The starting design is a 69-residue minibinder, a pair of helices joined by a short loop, and its target is an 8-oxo-dGTP diphosphatase from Ktedonobacterales. Every structure and outcome here is a computer prediction, untested by experiment.

Target sequence: MMLSQRSLKPHLIKLEEMFSSSPIMEQDEYMRIHGTNIILLNKHRAVLLQLRDDKSTIPYPNMWALPGGHIQEPETPQECILREIREELGLELKYVSLFTEAERSYGKEHTYWAYVDISLKDITLSERQAVQWFTRNEIKKMQLIYEDNRIIEDFFTYGPFEIK

Starting design: SKKEKEKRKKIQKLLIKMQDKVEVLKVQAYQEVINGDSDENIEKIMKKFRKLLDDVYADTQKKIDKVRQ

In silico complex, binder last:
Amino acid sequence: MMLSQRSLKPHLIKLEEMFSSSPIMEQDEYMRIHGTNIILLNKHRAVLLQLRDDKSTIPYPNMWALPGGHIQEPETPQECILREIREELGLELKYVSLFTEAERSYGKEHTYWAYVDISLKDITLSERQAVQWFTRNEIKKMQLIYEDNRIIEDFFTYGPFEIK
Amino acid sequence: SKKEKEKRKKIQKLLIKMQDKVEVLKVQAYQEVINGDSDENIEKIMKKFRKLLDDVYADTQKKIDKVRQ
Repeated sequence: MMLSQRSLKPHLIKLEEMFSSSPIMEQDEYMRIHGTNIILLNKHRAVLLQLRDDKSTIPYPNMWALPGGHIQEPETPQECILREIREELGLELKYVSLFTEAERSYGKEHTYWAYVDISLKDITLSERQAVQWFTRNEIKKMQLIYEDNRIIEDFFTYGPFEIK
Repeated sequence: SKKEKEKRKKIQKLLIKMQDKVEVLKVQAYQEVINGDSDENIEKIMKKFRKLLDDVYADTQKKIDKVRQ
């Protein structure tokens, strides 16, 4: 017999508290990890997403996500996302722009964006199952990892991109 | 120095692996709690994940300490 949603609330609060505090991350800033991801747009205003590997050892296996990864010191966030795109997609981007930054319990997330003029057949996947272009409306019908749905919708709503 | 840069790279890799494990545990914990049968069952689930999480942190700290020797 499952508990009602109201009776679960105290337990869910405790669970969030359990995972919000890290004795290693709280030692100092050196022990936090930071990340980047990127909204890559084509001329049709579609967003490139990657299908994550189907491995039980990673979070959110077999789900669509923005390209990205962890910052490896001493690289800057911008150097990180350029490296990640090269490694994961085989792309050499000339320019990326910062869209937003968000604080998380484990570190800061940096979301970039850029226009790309590429064909999917020119992409070389190294670790992900697939890549595909999705429109804003298609993404609204999908469940992406972490905050990716919200970040992408915010980009089309508030970003430098004129899409009203 | 090169030795200090190598230690920093090793520690960063350990932190990334730790966070991946923590995120896997978090997703699993939420799924088990929302499917719990009773307050007693949920408290057992919470205790299980508390221990699993503490083990991840303890193991990571031991590896970090060894790198810093």

Both binder helices lie against a largely hydrophobic stretch of the target that includes L15, M18, F19, I24 and M31. The first helix also reaches the target's loops around I33, P59 and Y146. Edited positions always belong to the binder, and each trial builds on the baseline, the best design so far.

Trial 1 changes L to M at position 25, G to F at 36 and R to I at 68. L25 rests on the target's F19, while G36 and R68 only graze the target. The predicted affinity holds steady, and the baseline stays. M25 keeps the F19 contact, and neither F36 nor I68 finds a lasting partner, so the new hydrophobic groups seem to have little to bury against.

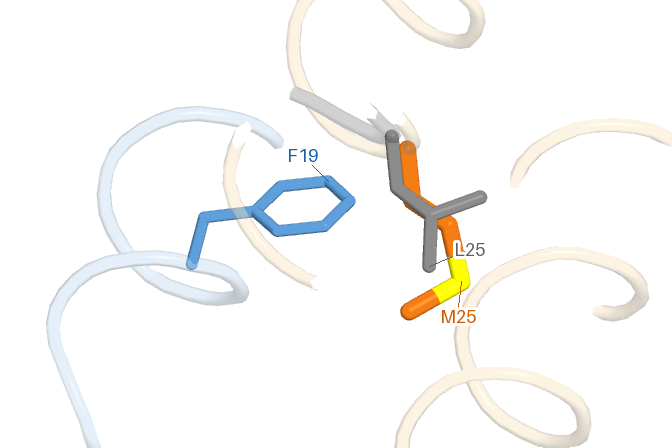
L to M at position 25 beside the target's F19, with the old side chain gray, the new one orange and target residues blue. Only one of the repeated predictions is pictured each time, with dashes for its possible hydrogen bonds; some don't hold up in repeat predictions, and the text doesn't count them.

Trial 2 changes D to Q at position 20 and D to N at 39. D20 lies against the target's P59, and D39 hydrogen bonds to its H11. This variant is a worse predicted binder than the baseline and is dropped. N39 keeps the hydrogen bond, but Q20 hardly reaches P59. The looser contact may matter, as may the loss of negative charge.

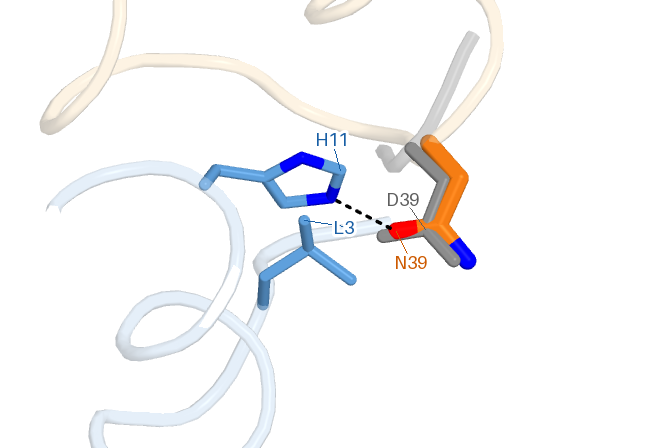
D to N at position 39, with the target's L3 and H11.

Trial 3 changes V to M at position 24, where the valine touches the target's P59. The modelled interaction is strengthened, and this becomes the baseline. M24 lies along the target's T57, I58 and P59. Methionine is longer and more flexible than valine, which probably lets it cover more of this loop.

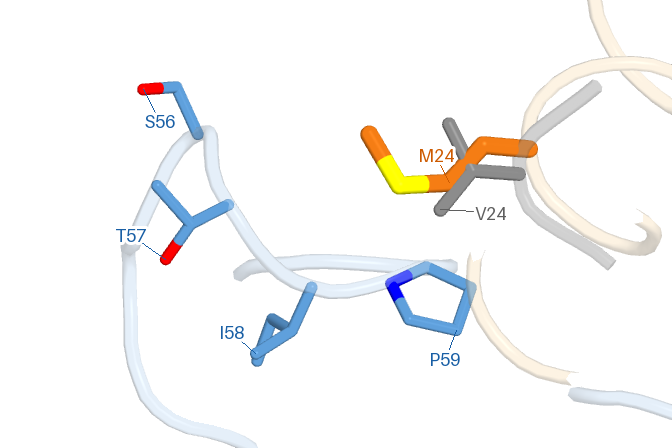
V to M at position 24, with the target's S56, T57, I58 and P59.

Trial 4 changes D to N at position 39, F to Y at 49 and R to Y at 50. D39 bonds to the target's H11, while F49 brushes its M18 and R50 leans on it. Predicted affinity falls sharply, and the edits are discarded. All three new residues keep much the same contacts, and although the binder's Q19 loses the target's I33, no clear cause emerges.

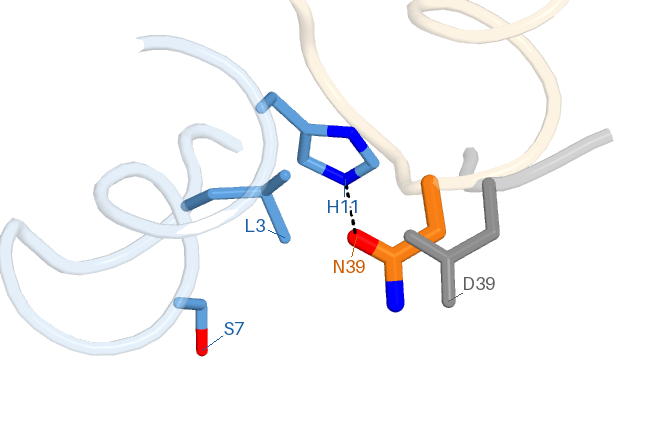
D to N at position 39, with the target's L3, S7 and H11.

Trial 5 changes L to I at position 15, which nestles among the target's M25, M31 and I33. The variant is predicted to bind about as well as the baseline, so leucine stays. I15 keeps those partners and adds the target's I24. An aliphatic side chain of the same size apparently fits just as well.

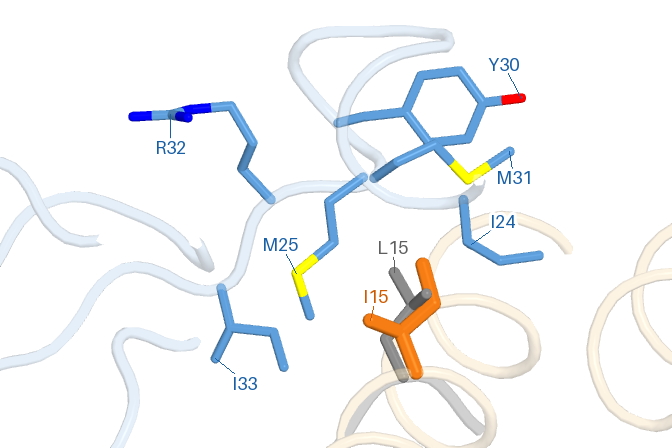
L to I at position 15, with the target's I24, M25, M31 and I33.

Trial 6 changes L to Y at position 15, in the same patch of target M25, M31 and I33. The modelled interaction is greatly weakened, and leucine stays again. Y15 picks up the target's I24 but loses M25, while the binder's Q19 and I64 lose the target's I33 and M31. The rigid ring is probably too bulky for a space that suits leucine and isoleucine.

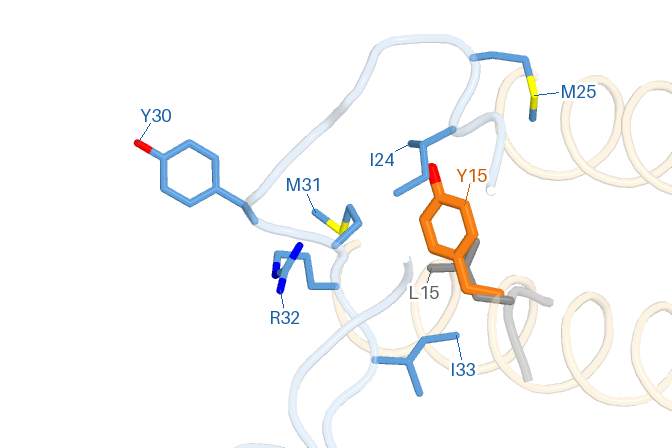
L to Y at position 15, with the target's I24, M25, M31 and I33.

Trial 7 changes K to M at position 26 and Y to L at 57. K26 lies on the target's F19, and Y57 bonds to the backbone of its S21 while covering S22, P23 and I24. Predicted affinity drops steeply, and the baseline stands. The binder no longer has a reliable placement, so there are no new contacts to read. Both edits remove a polar group, and either could be responsible.

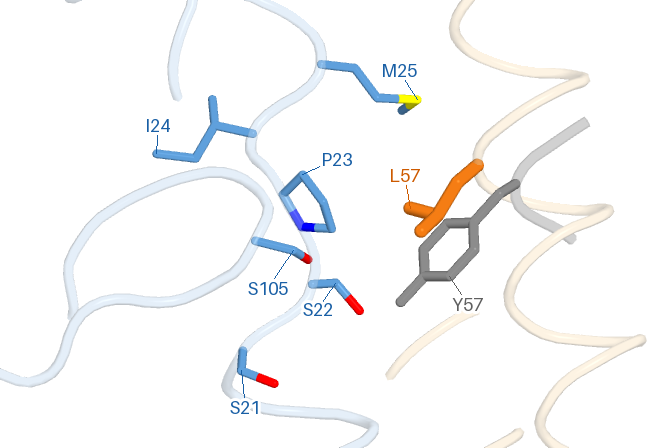
Y to L at position 57, with the target's S21, S22, P23 and I24.

Trial 8 changes E to R at position 23, I to V at 34 and R to H at 68. E23 sits against the target's P59 and Y146 and hydrogen bonds to its Y60, while I34 and R68 make only glancing contact. This is a far worse predicted binder and is set aside. V34 meets the target's L8 and H68 stays peripheral, but R23 has no stable partner, and the binder's R8 loses its salt bridge to the target's E73. Replacing a hydrogen bond acceptor with a long, positive side chain at 23 is a plausible cause, though it is not isolated.

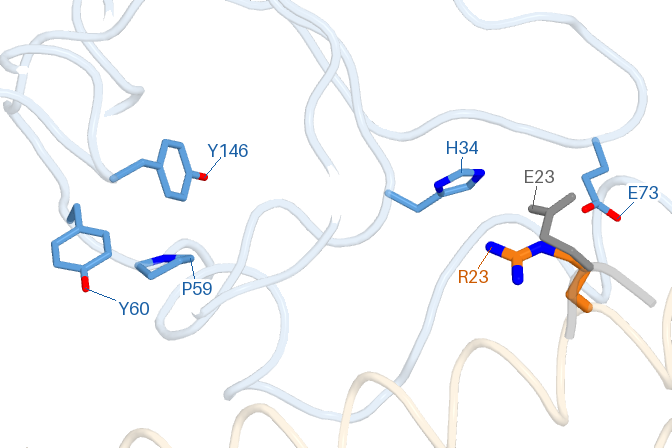
E to R at position 23, with the target's P59, Y60 and Y146.

Trial 9 changes V to I at position 33 and D to V at 39. V33 touches the target's L15, and D39 bonds to its H11. The modelled interaction is preserved, and the baseline is unchanged. I33 adds the target's L12, while V39 gives up the hydrogen bond. Either that bond is worth little, or the extra packing makes up for it.

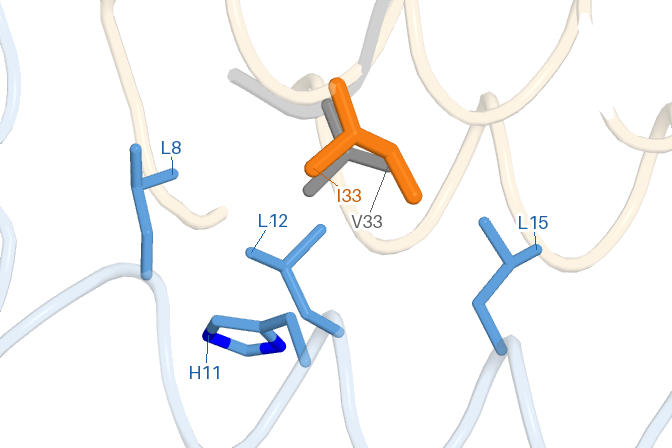
V to I at position 33, with the target's L8, H11, L12 and L15.

Trial 10 changes Y to D at position 57, where the tyrosine spans the target's S21 to I24. The predicted affinity stays about level, and the edit is not kept. D57 hydrogen bonds to the target's S22 and touches P23, while the binder's Q61 settles on the target's I24 and its E23 on Y60. A small polar residue can apparently stand in for the large ring.

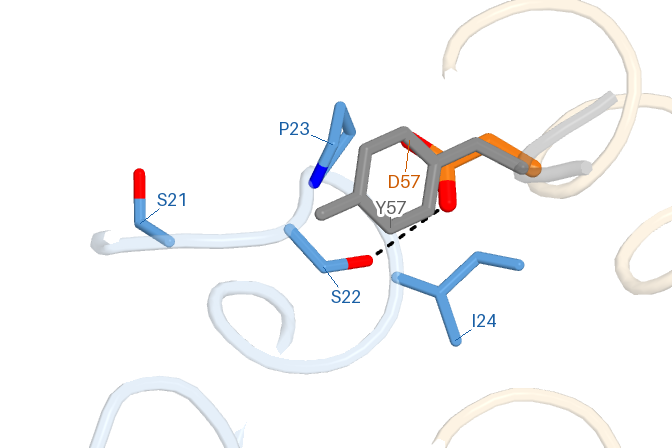
Y to D at position 57, with the target's S21, S22, P23 and I24.

Trial 11 changes Q to Y at position 19, E to F at 23 and V to L at 33. On the target, Q19 touches I33 and Y106, E23 holds P59, Y60 and Y146, and V33 meets L15. The variant is expected to bind far worse than the baseline and is dropped. Y19 trades the target's I33 for a hydrogen bond to Q27, F23 shifts to its M63 and I145, and L33 adds its H11 and L12. The binder's D20 also loses P59. The two rings may be pushing the first helix out of place.

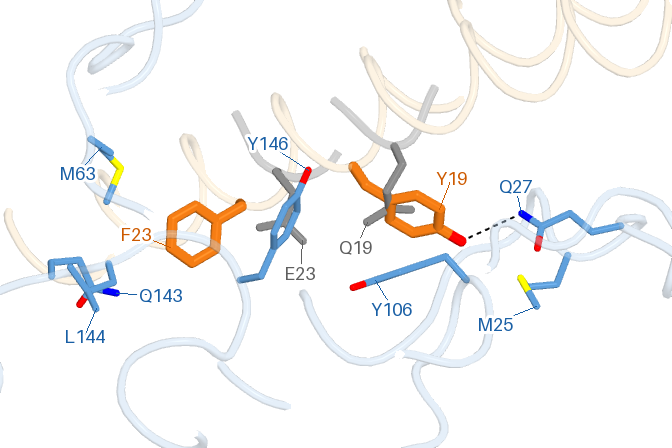
Q to Y at position 19 and E to F at 23, with target residues including Q27, M63, Y106 and Y146.

Trial 12 changes V to A at position 22 and Y to H at 57. V22 packs against the target's F19, and Y57 covers its S21 to I24. The modelled interaction is strengthened, and both edits join the baseline. A22 only brushes F19, while H57 bonds to the target's S22 and rests against S22 and P23. The binder's E23 and Q61 gain the same contacts as in trial 10, so those alone don't explain the improvement. Smaller side chains may let the helices seat better, but neither edit can take the credit by itself.

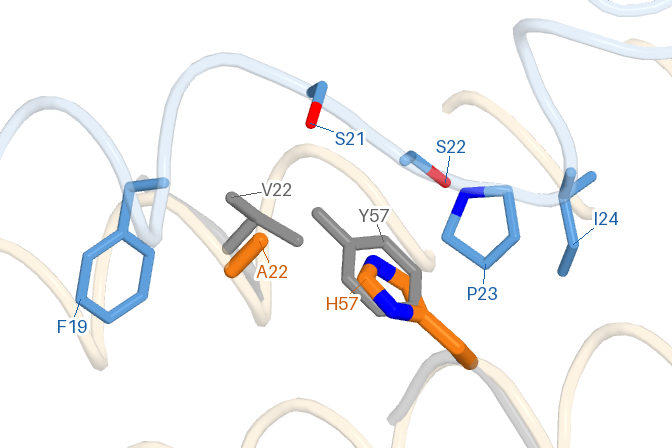
Y to H at position 57 and V to A at 22, with the target's F19, S22 and P23.

Trial 13 changes Q to L at position 19, Y to R at 30 and D to H at 39. Q19 touches the target's I33 and Y106, Y30 lies on its L12 and L15 and bonds to E16, and D39 bonds to H11. Predicted affinity improves, and all three edits are carried forward. L19 adds the target's M25. R30 keeps the packing without the hydrogen bond, and H39 keeps its bond while adding the target's L3 and S7. The binder's H57 lets go of S22. Leucine seems well suited to its greasy surroundings, though the gain belongs to the three edits together.

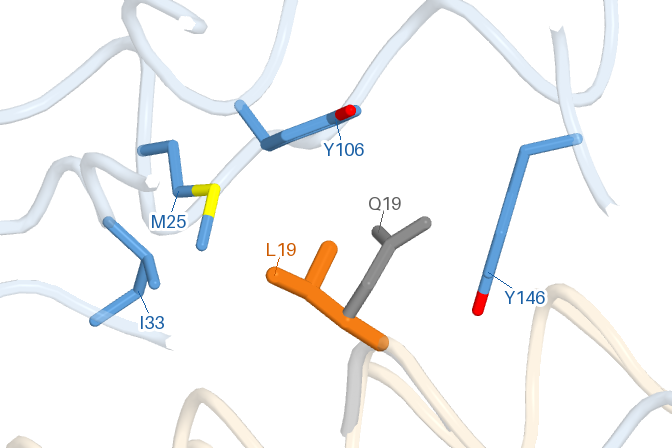
Q to L at position 19, with the target's M25, I33, Y106 and Y146.

Trial 14 changes E to M at position 23, V to A at 33 and D to Y at 37. E23 is lodged among the target's P59, Y60 and Y146, V33 touches its L12, and D37 skims M1. The variant is a much worse predicted binder and is discarded. No dependable binding arrangement emerges. Methionine cannot replace glutamate's hydrogen bond to Y60, which may contribute, but the other edits cloud the picture.

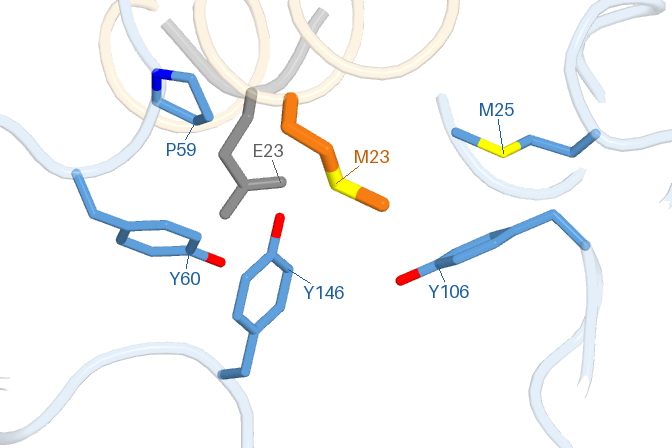
E to M at position 23, with the target's P59, Y60 and Y146.

Trial 15 changes A to Y at position 22, G to P at 36 and H to N at 57. A22 is just within reach of the target's F19, G36 grazes its N-terminus, and H57 rests on its P23. The modelled interaction is severely weakened, so the baseline stays. Y22 bonds to the target's S22, N57 keeps P23, and P36 makes no lasting contact. The binder's A29 loses the target's F19, and its H39 loses L3 and H11. Tyrosine may crowd the interface, or proline may distort the loop leading to H39.

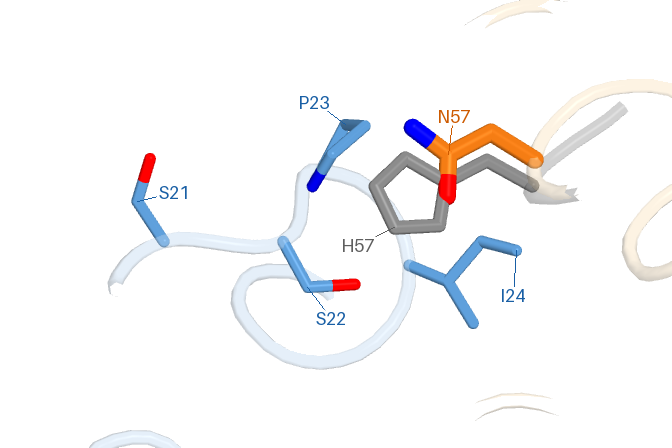
H to N at position 57, with the target's S21, S22, P23 and I24.

Trial 16 changes R to Q at position 8, L to F at 19 and R to K at 68. R8 forms a salt bridge with the target's E73, packs against its Y30 and bonds to that residue's backbone. L19 sits among the target's M25, I33 and Y106, and R68 is peripheral. Predicted affinity declines sharply, and nothing is kept. Q8 retains only the packing, F19 on the binder trades the target's M25 for H70 and Y146, and K68 stays marginal. The lost polar links and the bulkier ring are both plausible causes.

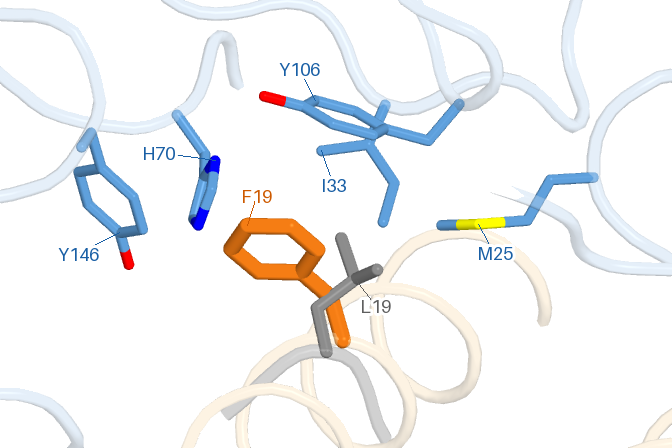
L to F at position 19, with the target's M25, I33, H70, Y106 and Y146.

Trial 17 changes I to N at position 16 and Q to N at 61. I16 packs against the target's I33 and H70, while Q61 touches its I24 and bonds to Q27. This variant is predicted to bind far worse and is dropped. N16 loses I33, N61 loses its hydrogen bond, and the binder's Q12 no longer bonds to the backbone of the target's I71. Asparagine is probably too polar for the first site, too short for the second, or both.

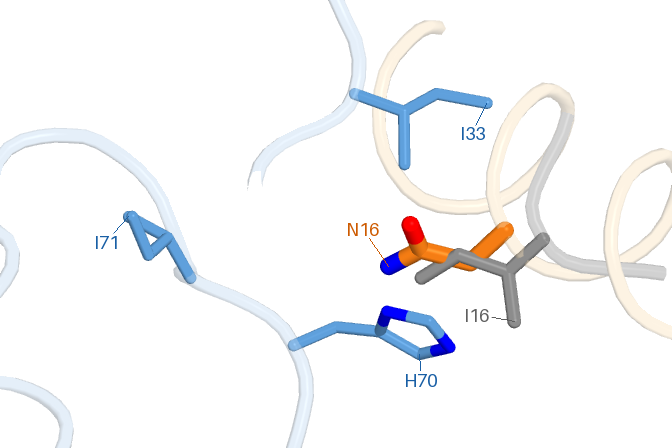
I to N at position 16, with the target's I33, H70 and I71.

Trial 18 changes I to V at position 16, beside the target's I33 and H70. The modelled interaction is preserved, and isoleucine stays. V16 keeps both contacts, suggesting that a branched hydrophobic side chain matters more here than its exact length.

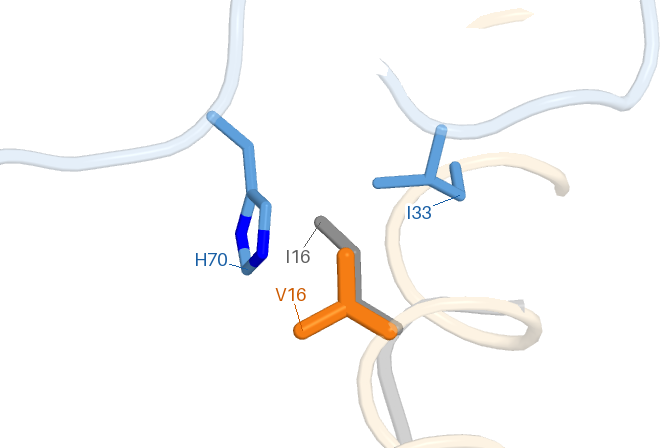
I to V at position 16, with the target's I33 and H70.

The best design comes from trial 13 and carries L19, A22, M24, R30, H39 and H57. Its modelled interface is confident, and it is predicted to bind far better than the start.

Final design: SKKEKEKRKKIQKLLIKMLDKAEMLKVQARQEVINGDSHENIEKIMKKFRKLLDDVHADTQKKIDKVRQ

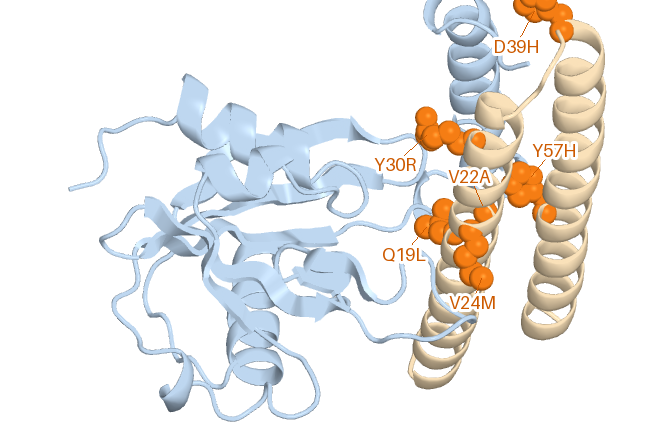
The final complex, with the target pale blue, the binder pale orange and side chains that differ from the start as orange spheres.

The predictions favor aliphatic side chains at binder positions 15, 16 and 19, facing the target's M25, M31 and I33. Leucine or isoleucine suits 15, isoleucine or valine suits 16, and leucine suits 19. Methionine at 24, stretched along the target's T57 to P59, is the only gain traced to a single edit. Binder residues L25, K26, A29, M46 and L53 cover the target's helix around L15, M18 and F19, though most of these go untested.

Around that core, the predictions favor keeping the binder's polar links: R8 to the target's E73, E23 to Y60, K26 to E16 and Q61 to Q27. Every variant that replaces one fares far worse, always alongside other edits. The best design also has a small residue at 22, arginine at 30 and histidines at 39 and 57, although 39 and 57 allow some variety. The clearest thing to avoid is tyrosine at 15. With less certainty, the predictions also argue against aromatic rings at 19, 22 and 23 and a polar side chain at 16.